# Shaping a minibinder for ribosomal protein bL21

A tyrosine near the N-terminus was the only aromatic residue at this site on large ribosomal subunit protein bL21 from Ferrimicrobium. Around it lay strands rich in valine, with charged residues in the nearby loops. The binder was an 85-residue miniprotein.

Target sequence, possibly a single domain: MYAVVDVGSKQAKVFEGRTVLVERIHALAGDEVSLRPVLFVDDDRVLARSDELARVTVRGEIVDEVKGTKVIGFRYKSKANERKHFGHRQKYTRVKITSIVAE

Starting binder: EKVIIITIKGEVTKEMIKDGIKEAIKILKKEKEETTVLVLFLDKEGYPKVVLRLKYDKEKGVFKLRIIILEGNSRKEENYEIPAN

Backbone model:
Amino acid sequence: MYAVVDVGSKQAKVFEGRTVLVERIHALAGDEVSLRPVLFVDDDRVLARSDELARVTVRGEIVDEVKGTKVIGFRYKSKANERKHFGHRQKYTRVKITSIVAE
Amino acid sequence: EKVIIITIKGEVTKEMIKDGIKEAIKILKKEKEETTVLVLFLDKEGYPKVVLRLKYDKEKGVFKLRIIILEGNSRKEENYEIPAN
């Protein structure tokens, strides 16, 4: 039994009791959050329509914030404004999946 | 169980579904552990329009394919077994 959830610009599979990285959520460690389901799968039971997914709840608990790999590359800036910082790290929130329920 | 997800956005055609099935089978043939491949065809809002679920059944020697087609308020499902040889 698992769900596929929206984690910003992409989708991720989630299982109860496991962690997932999502686009940064401004919340404190220990806070409860809900993730938007795109798919729910339990053996042969597959929920995918928006009205079916409205009965699916994916809850998680904020664990911490994680920085991704620093992005360096195509960032050469033109002469006029070389002050712009080229390197940055994507920030993610680590979420522990506490429940996946389909009513 | 290992789950691999392929996401495809845009208009869905029969050719794209056939290609998704072929790609999923290639993945399943390379995986050493029990694996399910999901191919999600998403609309512009990120909602599924077609879902392919493929799994290898060792006992029967087939790939089990489930196609779920979502259109408005309707849901249509088709199930196939594809010989592995």
């Amino acid at each position: 039994m698992y769900a596929v959830v929206d984690v910003g610009s992409k989708q991720a599979k989630v299982f109860e009791g496991r962690t997932v990285l999502v686009e940064r959520i401004h919340a404190l460690a220990g806070d409860e959050v809900s993730l938007r389901p795109v798919l729910f799968v339990d053996d042969d039971r597959v929920l995918a329509r928006s009205d079916e997914l409205a009965r699916v709840t994916v809850r998680g608990e904020i664990v911490d914030e994680v920085k991704g790999t620093k992005v360096i590359g195509f960032r050469y800036k033109s002469k006029a404004n070389e002050r712009k910082h080229f390197g940055h790290r994507q920030k993610y929130t680590r979420v522990k999946i506490t429940s996946i329920v389909a009513e | 169980e290992k789950v691999i997800i392929i996401t495809i956005k845009g208009e869905v055609t029969k050719e794209m579904i056939k290609d998704g099935i072929k790609e999923a089978i290639k993945i399943l043939k390379k995986e050493k552990e029990e694996t399910t491949v999901l191919v999600l065809f998403l609309d512009k809002e990120g909602y599924p329009k077609v879902v392919l679920r493929l799994k290898y059944d060792k006992e029967k020697g087939v790939f089990k394919l489930r196609i779920i087609i979502l259109e408005g308020n309707s849901r249509k499902e088709e199930n196939y077994e594809i010989p592995a040889n």

Every structure and binding effect described here was a computational prediction, not a measurement. Each design made substitutions in the incumbent, the best binder up to that point.

## Design 1: L38W

The binder's Leu38, on strand 2, had no assignable partners, since the starting design had no reliable docked position. Versus that start, L38W was predicted to bind better, and it became the incumbent.

Trp38 hydrogen-bonded to the target's Tyr2 and lay against its Leu39, Val41 and Val46. The indole probably suited this patch by combining a broad nonpolar face with a hydrogen-bond donor.

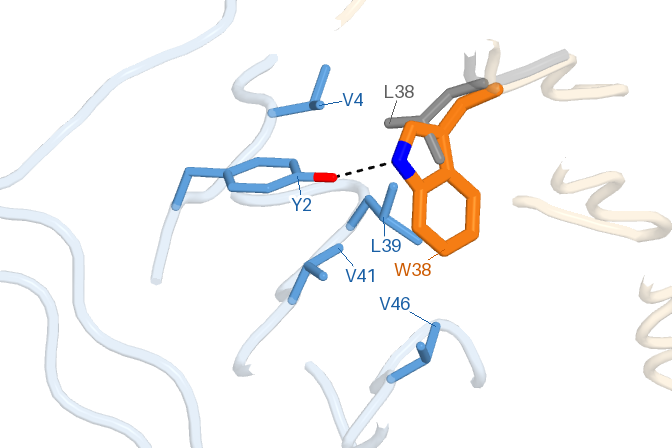
L38W near target Tyr2, Val4, Leu39, Val41 and Val46, with the old side chain gray, the new one orange and target residues blue. These views use one predicted model apiece and draw its polar contacts as dashes; a bond that most other predictions lack is treated as absent in the text.

## Design 2: V3I + E45F + R53D

Val3, on binder strand 1, rested on target Tyr2 and Lys13, with a backbone hydrogen bond to the latter. Loop residue Glu45 grazed target Arg36, and Arg53, on strand 3, formed a salt bridge with target Asp44. The predicted effect on affinity was strongly detrimental.

No dependable complex emerged. Placing aspartate opposite aspartate was a plausible cause, but the substitutions were not separated here.

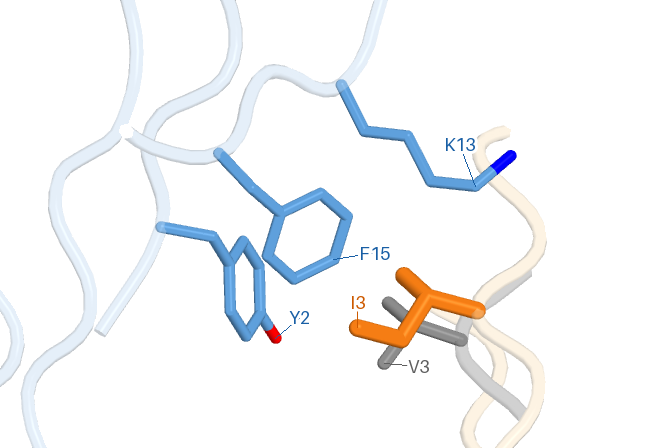
V3I beside target Tyr2, Lys13 and Phe15.

## Design 3: V3E

Val3 was replaced alone, again starting from its contacts with target Tyr2 and Lys13. Modelled binding under V3E was severely impaired.

The binder no longer docked convincingly. Although glutamate might have paired with the lysine, the position seemed to need a nonpolar, strand-favoring side chain.

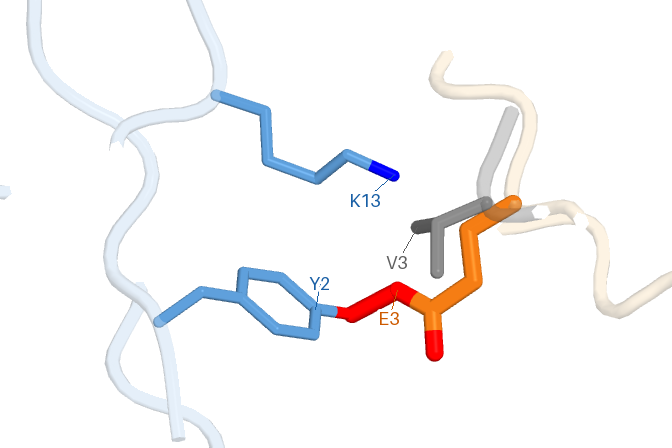
V3E beside target Tyr2 and Lys13.

## Design 4: P48I

The binder's Pro48 sat in a loop, against target Val38. Versus the incumbent, P48I was predicted to bind far worse.

Its placement became uncertain. A branched hydrophobic side chain may have fitted this loop poorly, even beside a valine.

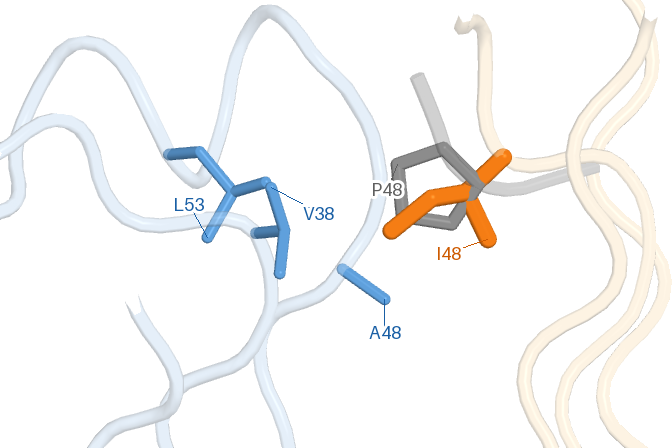
P48I overlaid on the incumbent's pose, near target Val38, Ala48 and Leu53.

## Design 5: G72Y + N73Y

The binder's loop residues Gly72 and Asn73 each brushed target Arg49. The expected effect of two tyrosines on affinity was highly detrimental.

The model gave no trustworthy arrangement. Crowding or the loss of glycine's flexibility could have been responsible, and neither substitution could be singled out.

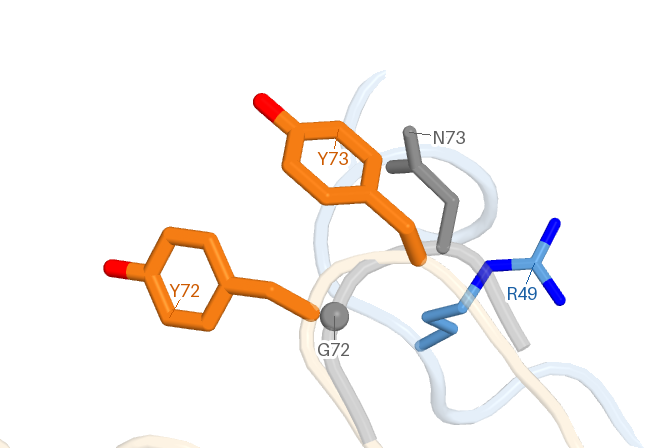
G72Y + N73Y overlaid on the incumbent's pose, near target Arg49.

## Design 6: R53V

The binder's Arg53 supplied the salt bridge to target Asp44. Predicted binding under R53V was greatly impaired.

Reliable docking disappeared. Valine introduced no repulsion, so simply losing the arginine appeared costly, which could also account for design 2.

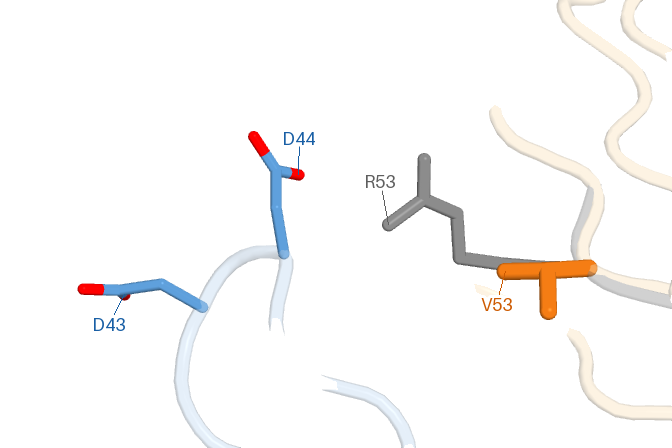
R53V overlaid on the incumbent's pose, near target Asp43 and Asp44.

## Design 7: L40Y

Leu40, on binder strand 2, made only glancing contact with target Val4, Val38 and Leu39. Versus the incumbent, L40Y was computed to bind much worse.

No credible pose remained. The light contacts did not necessarily mean spare room, and tyrosine was perhaps too large or too polar for these aliphatic neighbors.

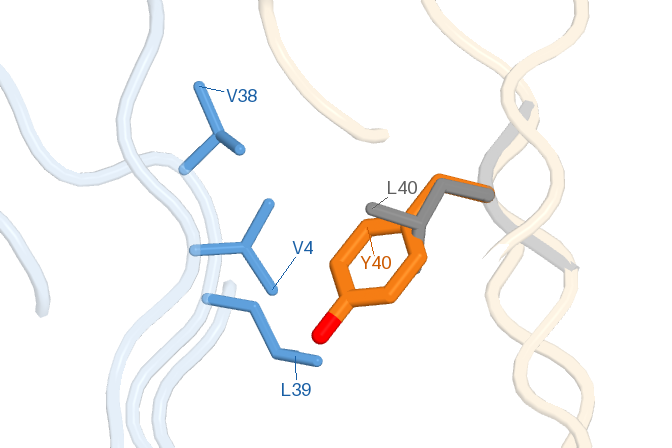
L40Y overlaid on the incumbent's pose, near target Val4, Val38 and Leu39.

## Design 8: L70F

Leu70, on binder strand 4, leaned on target Ala48 and Arg49. The modelled effect of L70F on affinity was strongly detrimental.

The interface could not be placed with confidence. A rigid aromatic ring probably needed more space than this target loop allowed.

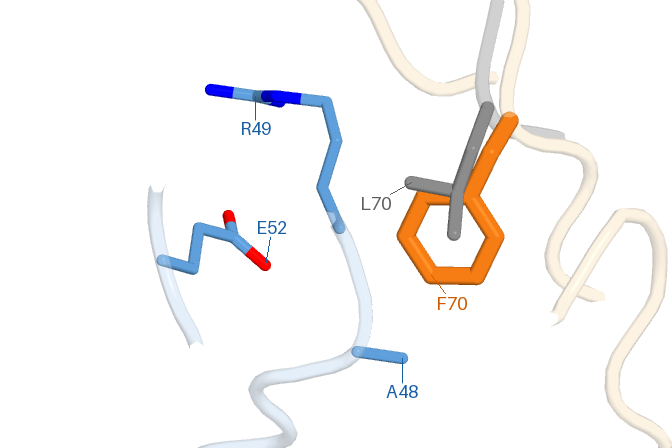
L70F near target Ala48, Arg49 and Glu52.

## Design 9: I69F

The neighboring Ile69 had no persistent contact with the target. Predicted binding under I69F was essentially preserved, and the incumbent stayed.

Phe69 found no partner either. Side chains alternate faces along a strand, which may explain why position 69 accepted a ring when position 70 had not.

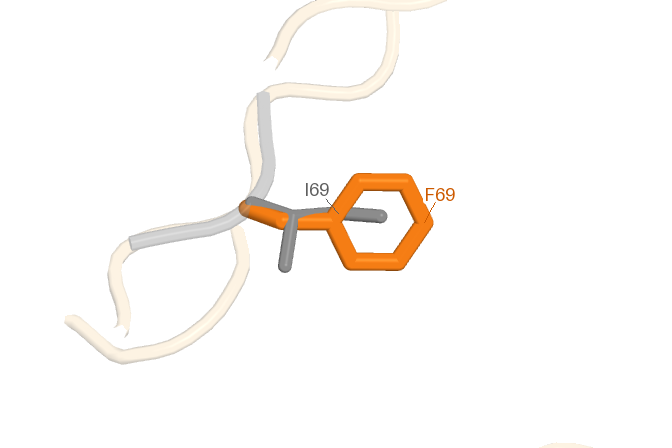
I69F, with no target residue close enough to draw.

## Design 10: W38Y + L40I + L42Q

On binder strand 2, Trp38 engaged target Tyr2 and the adjoining hydrophobic patch, Leu40 skimmed Val4, Val38 and Leu39, and Leu42 lay against Gln11. Versus the incumbent, this combination was predicted to bind far worse.

Docking became unreliable. Losing the indole was a reasonable suspect after design 1, although either leucine substitution could have contributed.

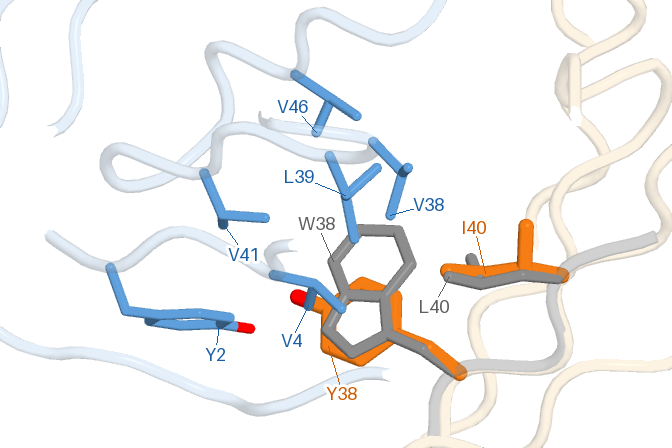
W38Y and L40I overlaid on the incumbent's pose, near target Tyr2, Val4, Val38, Leu39, Val41 and Val46.

## Design 11: T7D + R66I + N73D

Thr7, on binder strand 1, touched and hydrogen-bonded to target Gln11. Arg66, on strand 4, hydrogen-bonded to the backbone of target Asp44, while Asn73 brushed Arg49. The computed effect on affinity was severely detrimental.

No well-defined complex survived. Disrupted hydrogen bonds and added negative charge were both possible causes.

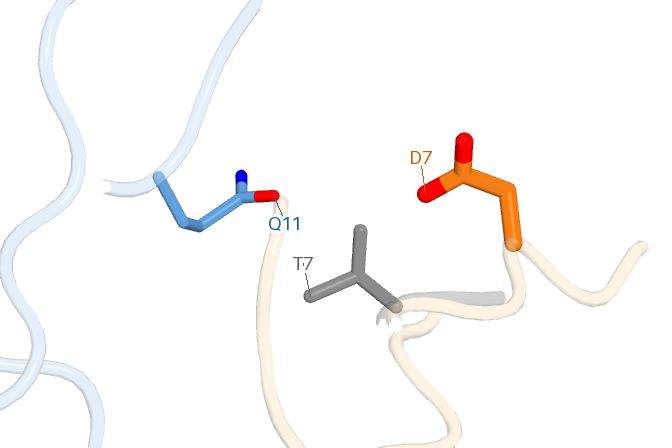
T7D overlaid on the incumbent's pose, near target Gln11.

## Design 12: P48N

The binder's Pro48, resting on target Val38, was replaced with asparagine. Predicted binding under P48N was improved, making this the new incumbent.

Asn48 hydrogen-bonded to the backbone of target Val38 and Ala48. Its short amide apparently satisfied exposed main-chain groups, which neither proline's nor isoleucine's side chain could do.

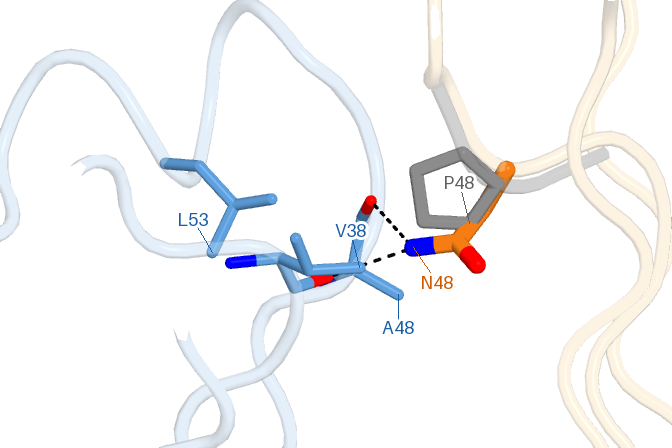
P48N near target Val38, Ala48 and Leu53.

## Design 13: L42S + G46Q

The binder's Leu42 contacted target Gln11, and its loop residue Gly46 made a backbone hydrogen bond to target Arg36. Versus the incumbent, this pair was expected to bind much worse.

Gln46 kept that bond and added another to Arg36, but Ser42 had no lasting partner. Val3 also lost its backbone bond to target Lys13, and Thr7 its packing against Gln11. Loosening along strand 1 seemingly outweighed the new bond, though which substitution caused it was unresolved.

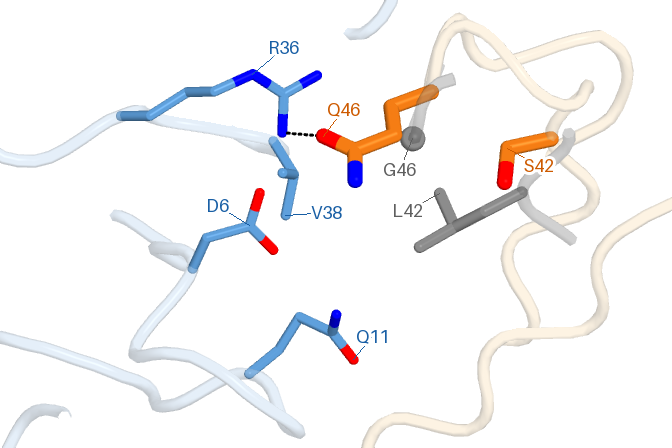
L42S + G46Q near target Asp6, Gln11, Arg36 and Val38.

## Design 14: E45N

The binder's Glu45 only grazed target Arg36. E45N was expected to have essentially no effect on affinity, and it was not retained.

Asn45 made similarly faint contact, suggesting that the glutamate's charge had contributed little.

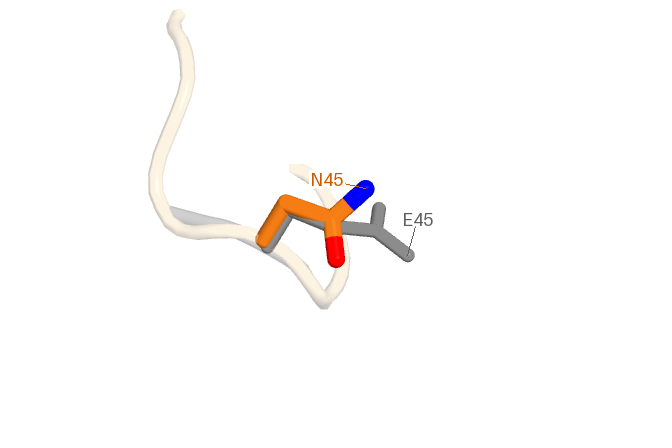
E45N, with no target residue close enough to draw.

## Design 15: E15K + R75S

Glu15, in binder helix 1, had no stable target contact. Arg75, on strand 5, hydrogen-bonded to the backbone of target Val46 and formed a salt bridge with Glu52. Modelled binding under E15K + R75S was improved, and both were carried forward.

Lys15 stayed clear of the target, while Ser75 settled against target Arg49. Removing a long positive side chain near that arginine may have helped. Still, the contacts did not readily explain a gain despite lost polar bonds, and neither substitution was tested alone.

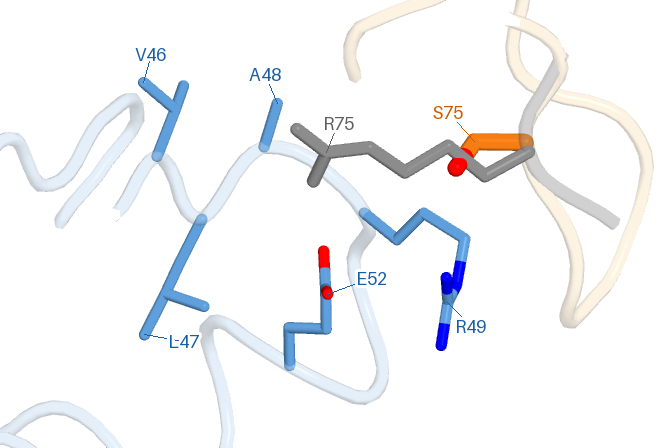
R75S near target Val46, Leu47, Ala48, Arg49 and Glu52.

## Design 16: E78K

Glu78, on binder strand 5, did not consistently reach the target. Versus the incumbent, E78K was predicted to bind about equally well, so it was set aside.

Lys78 also lacked a partner, probably leaving the charge reversal too remote to matter.

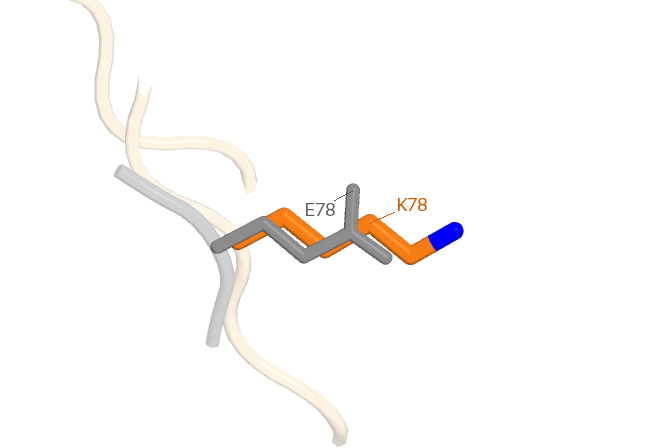
E78K, with no target residue close enough to draw.

## Design 17: L40Q

By now, the binder's Leu40 sat firmly against target Leu39. The predicted effect of L40Q on affinity was strongly detrimental.

The binder lost any dependable placement. Together with L40Y, this suggested that polar groups were poorly suited to this hydrophobic spot.

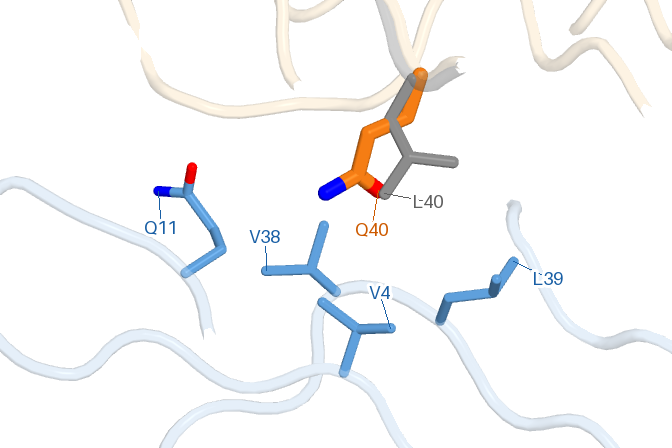
L40Q overlaid on the incumbent's pose, near target Val4, Gln11, Val38 and Leu39.

## Design 18: V3I + E45N + L70V

The binder's Val3 contacted target Tyr2 and Lys13, Glu45 grazed Arg36, and Leu70 lay on Ala48 and Arg49. Computed binding under this combination was improved, and it became the incumbent.

Ile3 and Asn45 kept their predecessors' contacts, while Val70 retained only Arg49. Elsewhere, the binder's Leu40 gained packing with target Val4, and Arg66 and Ile68 with Val46. Slightly different aliphatic shapes may have let the strands seat more closely. E45N had been neutral earlier, but no single substitution could be credited.

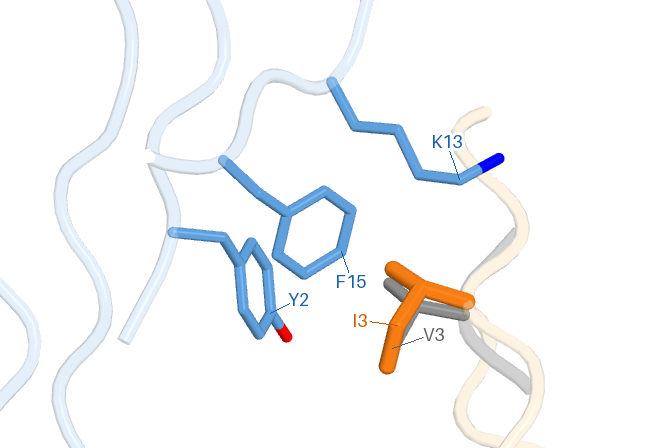
V3I beside target Tyr2, Lys13 and Phe15.

## What the target wants from a binder

Design 18 was the best overall, with a confidently modelled interface and far better predicted binding than the start. It carried V3I, E15K, L38W, E45N, P48N, L70V and R75S.

Final binder: EKIIIITIKGEVTKKMIKDGIKEAIKILKKEKEETTVWVLFLDKNGYNKVVLRLKYDKEKGVFKLRIIIVEGNSSKEENYEIPAN

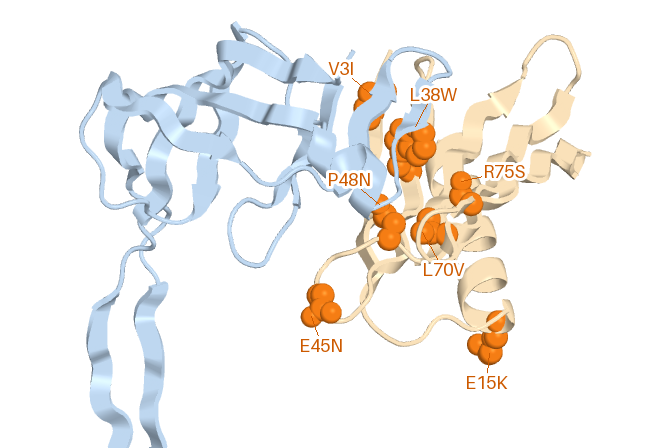
The final complex, with the target pale blue, the binder pale orange and side chains that differ from the start as orange spheres.

The predictions favored tryptophan at binder position 38, bonding to target Tyr2 and covering Leu39, Val41 and Val46. Around it they favored aliphatic residues: valine or isoleucine at 3 against Tyr2 and Lys13, leucine at 40 against Val4, and valine or leucine at 70 against Arg49.

The best-supported polar anchors were binder Asn48, reaching the target's backbone, and Arg53, pairing with Asp44. With evidence only from combined substitutions, the predictions also favored keeping the binder's Thr7 and Leu42 at Gln11, Gly46 at Arg36, Arg66 at Asp44, and Asn73 and Ser75 at Arg49.

They disfavored glutamate at binder position 3, tyrosine or glutamine at 40, isoleucine at 48, loss of arginine at 53, and aromatic bulk facing the target's Arg49 loop.